Researcher: The target is a Tox-PL-2 domain-containing protein from Cyanophyceae.

Target sequence: MDKSWSNDEIRQQIAQVANRFGLFECDACSLAIKEFLIQKNIQGKQIKLYTGNAKGKYGNIYHDSLGRNIATNGRHEGISVNIGGQEIVFDNINHEGISREHWIANLYCLALDLGGDWEVTEIEF

Starting minibinder: DDERSWRRFRKANPQIFEDGETDFDEEGRAELRELLAEVEEAYRERPKPYLARLIALLRRRLAQ

In silico complex, binder last:
């Protein structure tokens, strides 16, 4: 960064971008946040989750705190940024950011009940 | 627990439950058969009651 931004300033600006998006807009939200961070020379990661290839129509992603499905194509994503030494994840649901651990803990798919795990892809920028 | 797992599954997959869904086409039935096989394998490893419930539901839907 050209100058030292406070942790609160960085978080607030990302939240302003994320606030433009809602349910079923995770990809547009991630793109907007990524473009904003690149414009400001702030490094981050795009984190993509996939339910796996075994479920087809049963790849819904359910969000525990919201009590509803947030994806029907088995895919969800967000942007992680290191703020104050902590990894904070922003997505179309957690506009103010959340720890990676709590971000994952809210998400359910059938594979988790069958002994599987998320397929995770991380793309640094 | 098992009841939480059942409720999450039901909420995530309402199309499987009889109370709101129509018959499946052949592609849908093939997907149900694949799901049943996966649930049966998970049940053999960890015989949780809700997986037994799910097996019974899937077998019933496939018999229709």
């Amino acid at each position: 960064m050209d100058k030292s931004w406070s942790n609160d300033e960085i978080r607030q600006q990302i939240a302003q971008v994320a606030n433009r998006f809602g349910l079923f807009e995770c990809d547009a939200c991630s793109l907007a946040i990524k473009e904003f961070l690149i414009q400001k020379n702030i490094q981050g990661k795009q984190i993509k989750l996939y339910t796996g290839n075994a479920k087809g129509k049963y790849g819904n992603i359910y969000h525990d705190s919201l009590g509803r499905n947030i994806a029907t194509n088995g895919r969800h994503e967000g942007i992680s940024v290191n703020i104050g030494g902590q990894e904070i994840v922003f997505d179309n649901i957690n506009h103010e950011g959340i720890s990676r651990e709590h971000w994952i803990a809210n998400l359910y798919c059938l594979a988790l009940d069958l002994g599987g795990d998320w397929e995770v892809t991380e793309i640094e920028f | 627990d098992d009841e939480r797992s059942w409720r999450r599954f039901r909420k995530a997959n309402p199309q499987i439950f009889e109370d709101g869904e129509t018959d499946f086409d052949e592609e849908g039935r093939a997907e149900l058969r694949e799901l049943l096989a996966e649930v049966e394998e998970a049940y053999r490893e960890r015989p949780k009651p809700y997986l037994a419930r799910l097996i019974a539901l899937l077998r019933r839907r496939l018999a229709q």

Modeller: All structures and effects here are computed, not measured experimentally.

Researcher: What does p.Tyr50Phe do to the binder?

Modeller: The modelled interaction is essentially unchanged, so the starting design remains the current lead. In helix 4, phenylalanine still rests against the target's Asp113 but lacks the hydroxyl that hydrogen-bonded to it. That bond appears dispensable.

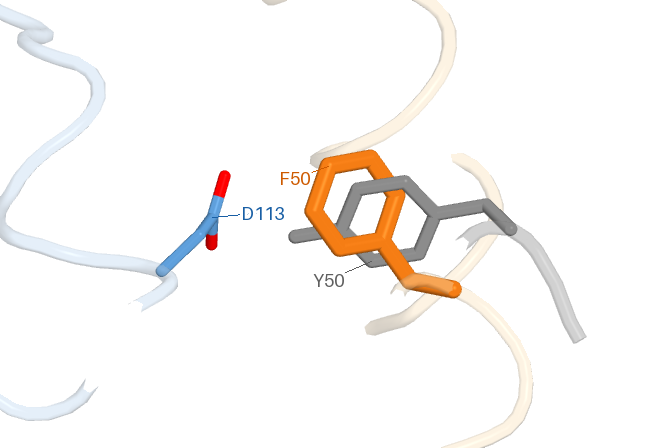
The p.Tyr50Phe substitution beside target Asp113, with the old side chain gray, the new one orange and target residues blue. Each close-up shows one of several predicted models, with close polar atoms joined by dashes; a bond that most other predictions lack is treated as absent in the text.

Researcher: And p.Leu35Ala with p.Leu51Met?

Modeller: The modelled interaction gets much weaker, with no reliable placement of the binder. Leu35 in helix 3 lay against the target's Tyr58 and Leu110, while Leu51 only grazed target Leu114. Alanine may leave a hydrophobic gap, though either substitution could be responsible.

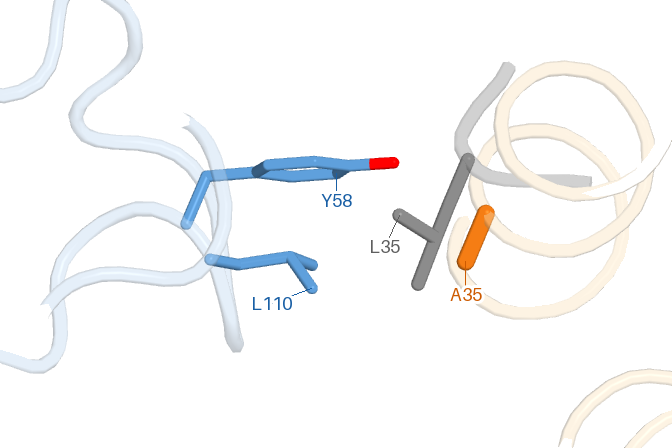
The p.Leu35Ala substitution with target Tyr58 and Leu110.

Researcher: What about p.Ala12Leu with p.Ala42Val?

Modeller: This mutant is expected to reduce affinity sharply, and its docking is uncertain. Ala12 in helix 1 sat against the target's Tyr108, its backbone hydrogen-bonding to target Asn60 and Asn69. Ala42 in helix 3 met target Leu114. Larger side chains may crowd either close approach.

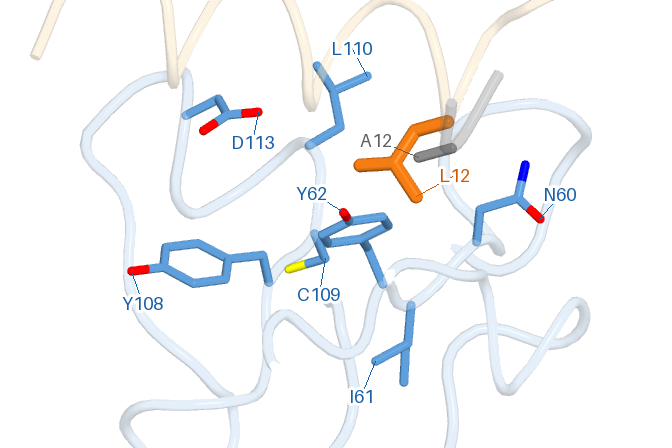
The p.Ala12Leu substitution among target residues including Asn60, Tyr62 and Tyr108.

Researcher: How does p.Trp6Tyr with p.Asn13Tyr fare?

Modeller: The modelled interaction gets stronger, and this mutant becomes the current lead. Asn13, in a binder loop, hardly reached the target's Tyr58 and Asn60. Tyrosine lies against both and hydrogen-bonds to the target backbone at Tyr58, Gly59 and Asn60. A ring with a polar tip plausibly suits this loop. Position 6 makes no lasting contact either way, which points to Tyr13 without isolating it.

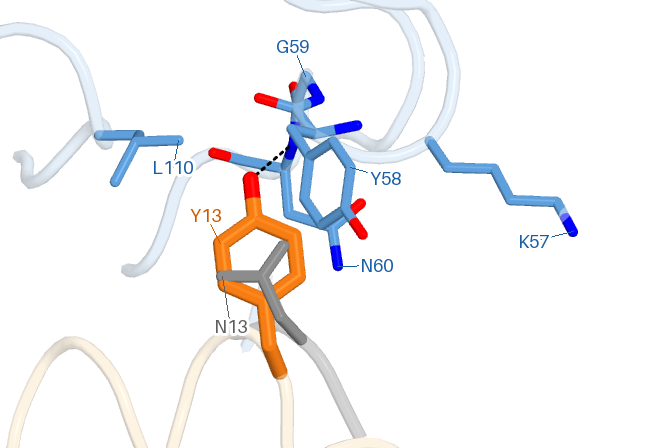
The p.Asn13Tyr substitution with target Tyr58, Gly59 and Asn60.

Researcher: What follows from p.Gly28Ser with p.Ala42Phe?

Modeller: Predicted affinity drops steeply, and no dependable complex emerges. Gly28 in helix 3 had no consistent target contact. As with valine, the space between position 42 and the target's Leu114 may be too tight, but both enlargements come with a second substitution.

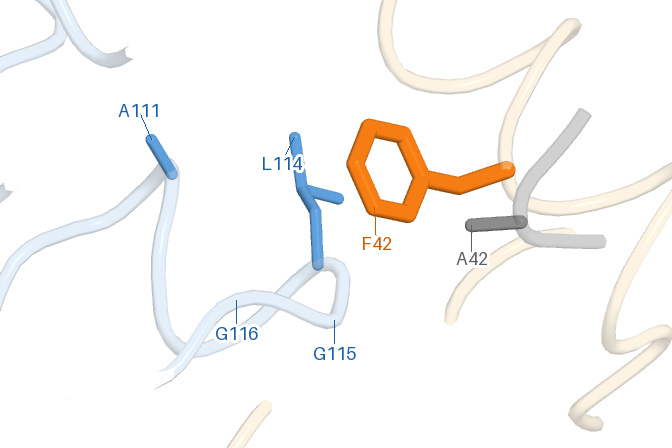
The p.Ala42Phe substitution near target Ala111, Leu114 and Gly115.

Researcher: And p.Glu38Gln with p.Lys48Ser?

Modeller: The pair is expected to enhance affinity and joins the current lead. Glu38 in helix 3 only skimmed the target's Leu114, whereas glutamine settles against it, perhaps because a neutral amide better tolerates a hydrophobic neighbour. Binder Ala12 also gains contact with target Tyr62. Loop position 48 has no steady contact before or after, though its contribution cannot be excluded.

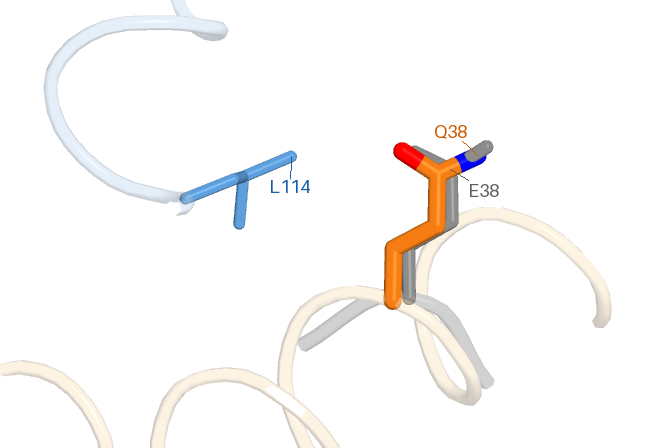
The p.Glu38Gln substitution beside target Leu114.

Researcher: What does p.Phe9Met do alone?

Modeller: It makes the modelled interaction much weaker. Methionine in helix 1 still touches the target's Leu110, but binder Tyr13 trades its hydrogen bond to the target's Tyr58 backbone for one to Leu110. The rigid phenyl ring may support the interface in a way a flexible chain cannot.

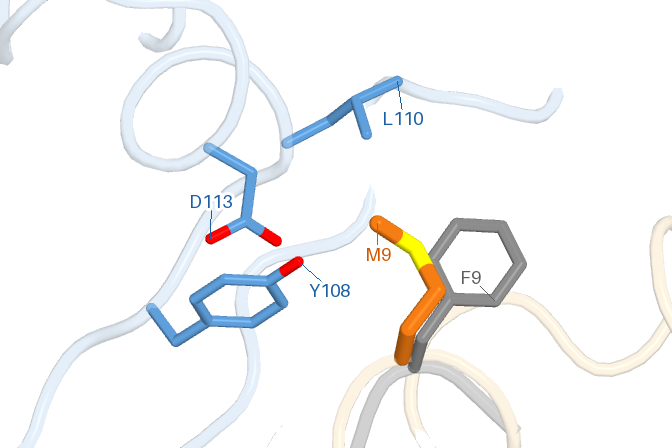
The p.Phe9Met substitution with target Tyr108, Leu110 and Asp113.

Researcher: How about p.Leu32Arg with p.Leu35Asp?

Modeller: A large loss of affinity is expected, with no trustworthy binding arrangement. Leu32 in helix 3 brushed the target's Tyr58, and Leu35 covered target Tyr58 and Leu110. Charges are probably costly against this hydrophobic patch, although their effects are not separated.

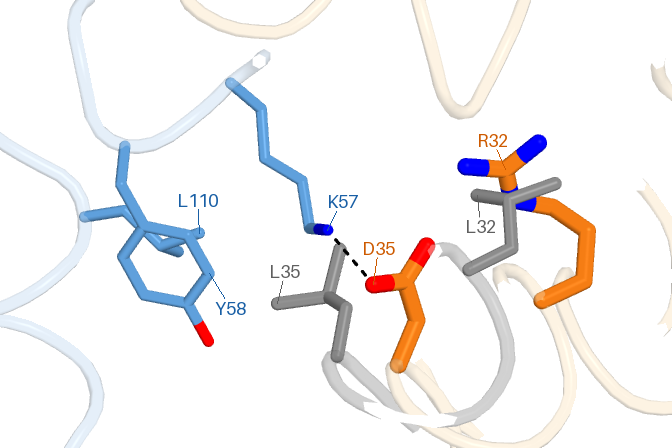
The p.Leu32Arg and p.Leu35Asp substitutions near target Lys57, Tyr58 and Leu110.

Researcher: And p.Leu32Val?

Modeller: The modelled interaction weakens greatly. Like leucine, valine scarcely reaches the target's Tyr58, while binder Tyr13 loses its bond to the target's Asn60 backbone and gains contact with Lys57. The cause may be indirect, since valine is shorter and branches near the backbone, which helices accommodate less well.

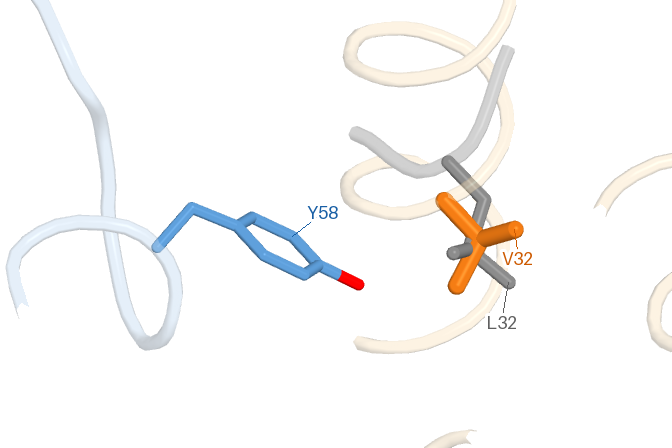
The p.Leu32Val substitution beside target Tyr58.

Researcher: What happens with p.Arg4Trp and p.Lys11Trp?

Modeller: Together they are expected to reduce affinity substantially. Both lie in helix 1, where position 4 stays marginally in touch with the target's Asp64 and position 11 still meets target Tyr62. Binder Tyr13 again switches its hydrogen bond from target Tyr58 to Leu110, suggesting that the added bulk disturbs the fit.

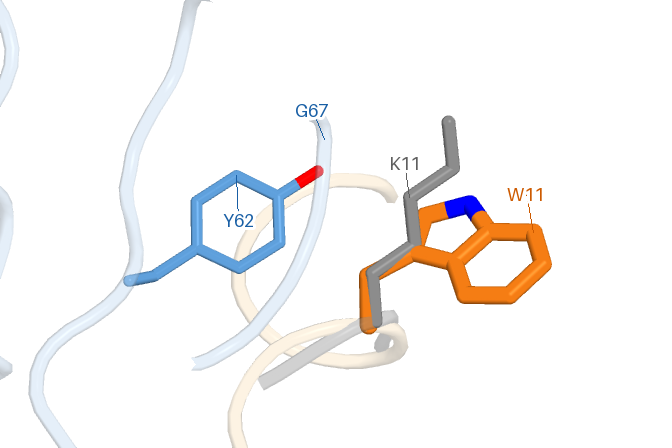
The p.Lys11Trp substitution with target Tyr62 and Gly67.

Researcher: What about p.Leu32Ile?

Modeller: The modelled interaction gets weaker, though less so than with valine. The faint contact with the target's Tyr58 persists, so contacts do not explain it. Isoleucine has leucine's size but valine's branching, which suggests that shape matters here.

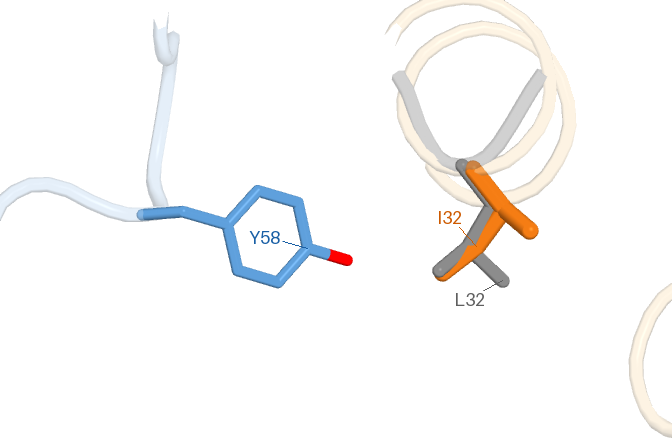
The p.Leu32Ile substitution beside target Tyr58.

Researcher: And p.Arg4Lys with p.Phe9Asn?

Modeller: Computed affinity falls a long way, and the binder's position becomes uncertain. Lysine preserves the charge of Arg4, which only grazed the target's Asp64, but asparagine removes the ring from target Leu110. Given the methionine result, position 9 is the likelier cause.

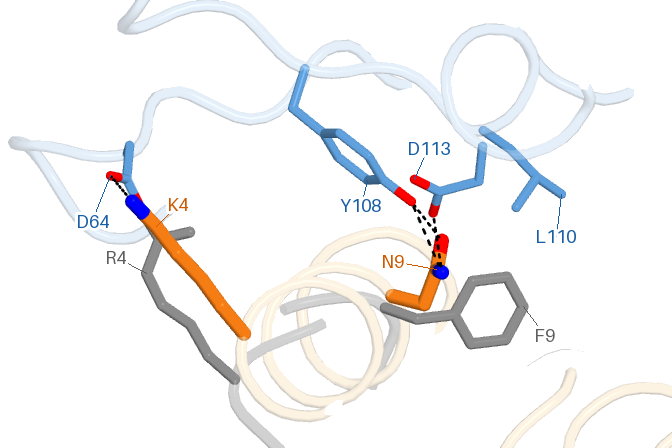
The p.Arg4Lys and p.Phe9Asn substitutions with target Asp64, Tyr108 and Leu110.

Researcher: How does p.Tyr13Pro with p.Thr22Glu fare?

Modeller: The modelled interaction gets far weaker, without a convincing complex. Proline cannot reproduce Tyr13's side-chain contacts with the target's Tyr58 and Asn60, and it restricts the backbone. That probably outweighs changing Thr22, a loop residue without regular target contact.

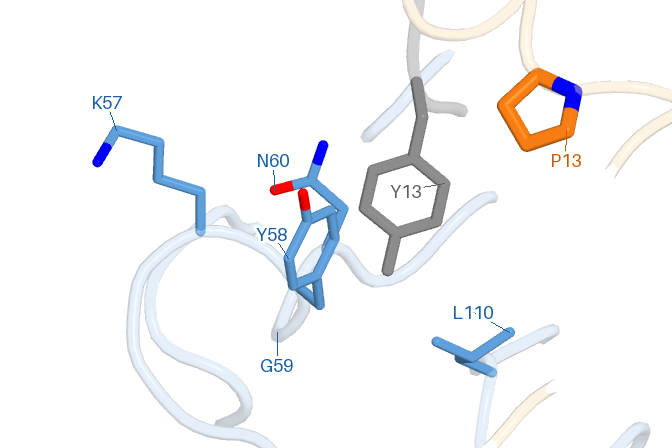
The p.Tyr13Pro substitution, laid onto the earlier design's pose, with target Tyr58, Gly59 and Asn60.

Researcher: What about p.Ile16Val with p.Leu35Met?

Modeller: Expected affinity is about the same, so the current lead stays. Valine in helix 2 loses Ile16's contact with the target's Tyr58, and some contacts elsewhere lapse, including binder Gln38 with target Leu114. Methionine still spans target Tyr58 and Leu110, suggesting that position 35 accepts another long hydrophobic chain.

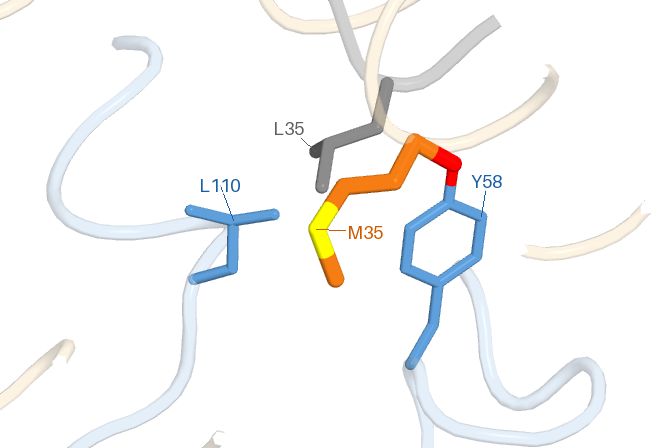
The p.Leu35Met substitution with target Tyr58 and Leu110.

Researcher: And p.Phe9Met with p.Lys11Arg?

Modeller: This mutant is expected to reduce affinity heavily. Methionine retains contact with the target's Leu110 and arginine with target Tyr62, but binder Tyr13 shifts as it does with p.Phe9Met alone. That substitution could account for the loss, and arginine offers no rescue.

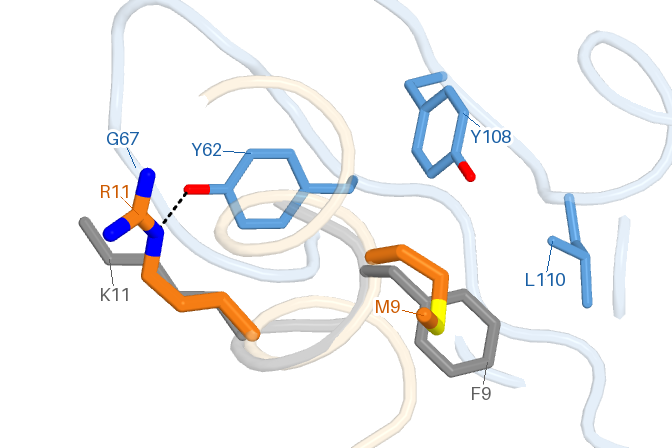
The p.Phe9Met and p.Lys11Arg substitutions with target Tyr62, Tyr108 and Leu110.

Researcher: What does p.Lys11Gly do?

Modeller: It strengthens the modelled interaction and enters the current lead. Lysine rested on the target's Tyr62, while glycine only brushes target Tyr62 and Asn69. Binder Arg4 and Arg8 now hydrogen-bond to the target's Ala105 backbone, and Arg8 lies against target Asp64, although binder Ala12 and Ile16 lose contact with target Tyr62 and Tyr58, respectively. Removing the side chain may let helix 1 settle more favorably.

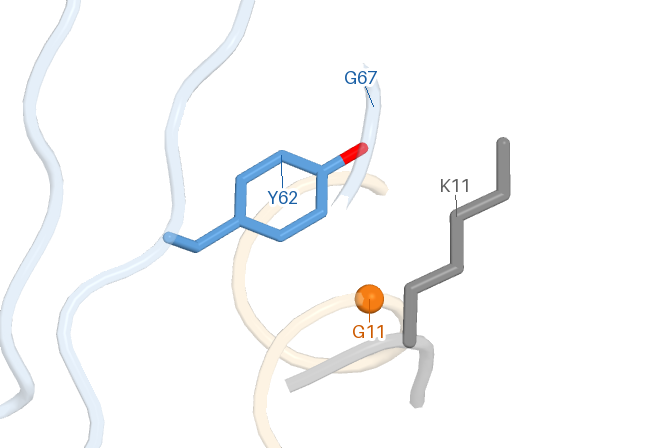
The p.Lys11Gly substitution with target Tyr62 and Gly67.

Researcher: And p.Arg8Ser with p.Val39Ser?

Modeller: The modelled interaction gets much weaker. Serine at position 8 still touches the target's Tyr62 and Tyr108, but a hydrogen bond replaces the salt bridge to Asp64, and the bonds to the Ala105 and Leu107 backbone vanish. Position 39 in helix 3 remains peripheral to target Leu114, while binder Glu34 loses its salt bridge to target Lys55. Losing arginine's reach and charge is the likely, though unisolated, cause.

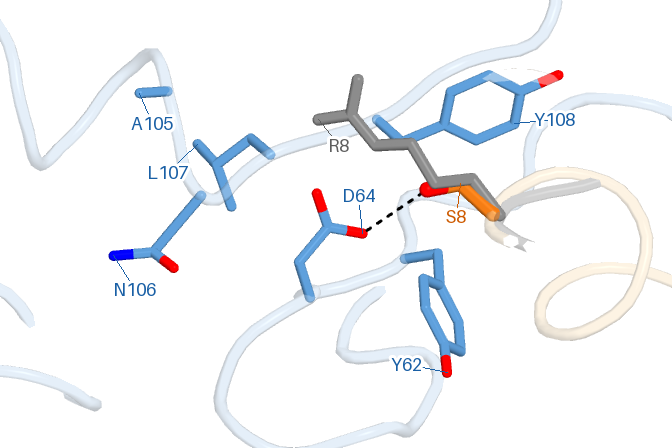
The p.Arg8Ser substitution with target Tyr62, Asp64, Ala105, Leu107 and Tyr108.

Researcher: Which design is best overall?

Modeller: The one carrying p.Trp6Tyr, p.Lys11Gly, p.Asn13Tyr, p.Glu38Gln and p.Lys48Ser. Its interface is confidently modelled, and its predicted affinity is far above that of the starting design.

Final sequence: DDERSYRRFRGAYPQIFEDGETDFDEEGRAELRELLAQVEEAYRERPSPYLARLIALLRRRLAQ

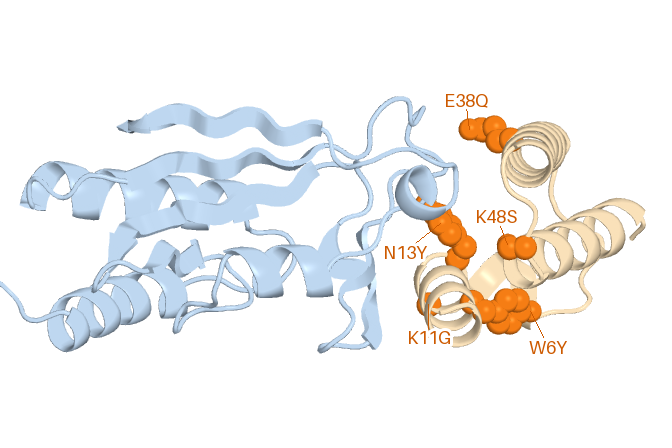
The final complex, with the target pale blue, the binder pale orange and side chains that differ from the start as orange spheres.

Researcher: What does this target want from a binder?

Modeller: In helix 1, the predictions favor arginines at positions 4 and 8, pairing with the target's Asp64 and nearby backbone, and phenylalanine at 9 against target Tyr108 and Leu110. They favor glycine at 11 and alanine at 12, followed by Tyr13 reaching the backbone of the target's Tyr58 and Asn60.

In helix 3, they favor leucine at 32 and leucine or methionine at 35, over target Tyr58 and Leu110. Binder Glu34 pairs with target Lys55, while neutral Gln38 and small Ala42 meet target Leu114. Position 50 accepts tyrosine or phenylalanine.

The clearest things to avoid are losing the ring at 9 and placing valine or isoleucine at 32. On evidence from paired substitutions only, the predictions also disfavor bulk at 11, 12 or 42, a small or charged residue at 35, proline at 13 and a shortened side chain at 8.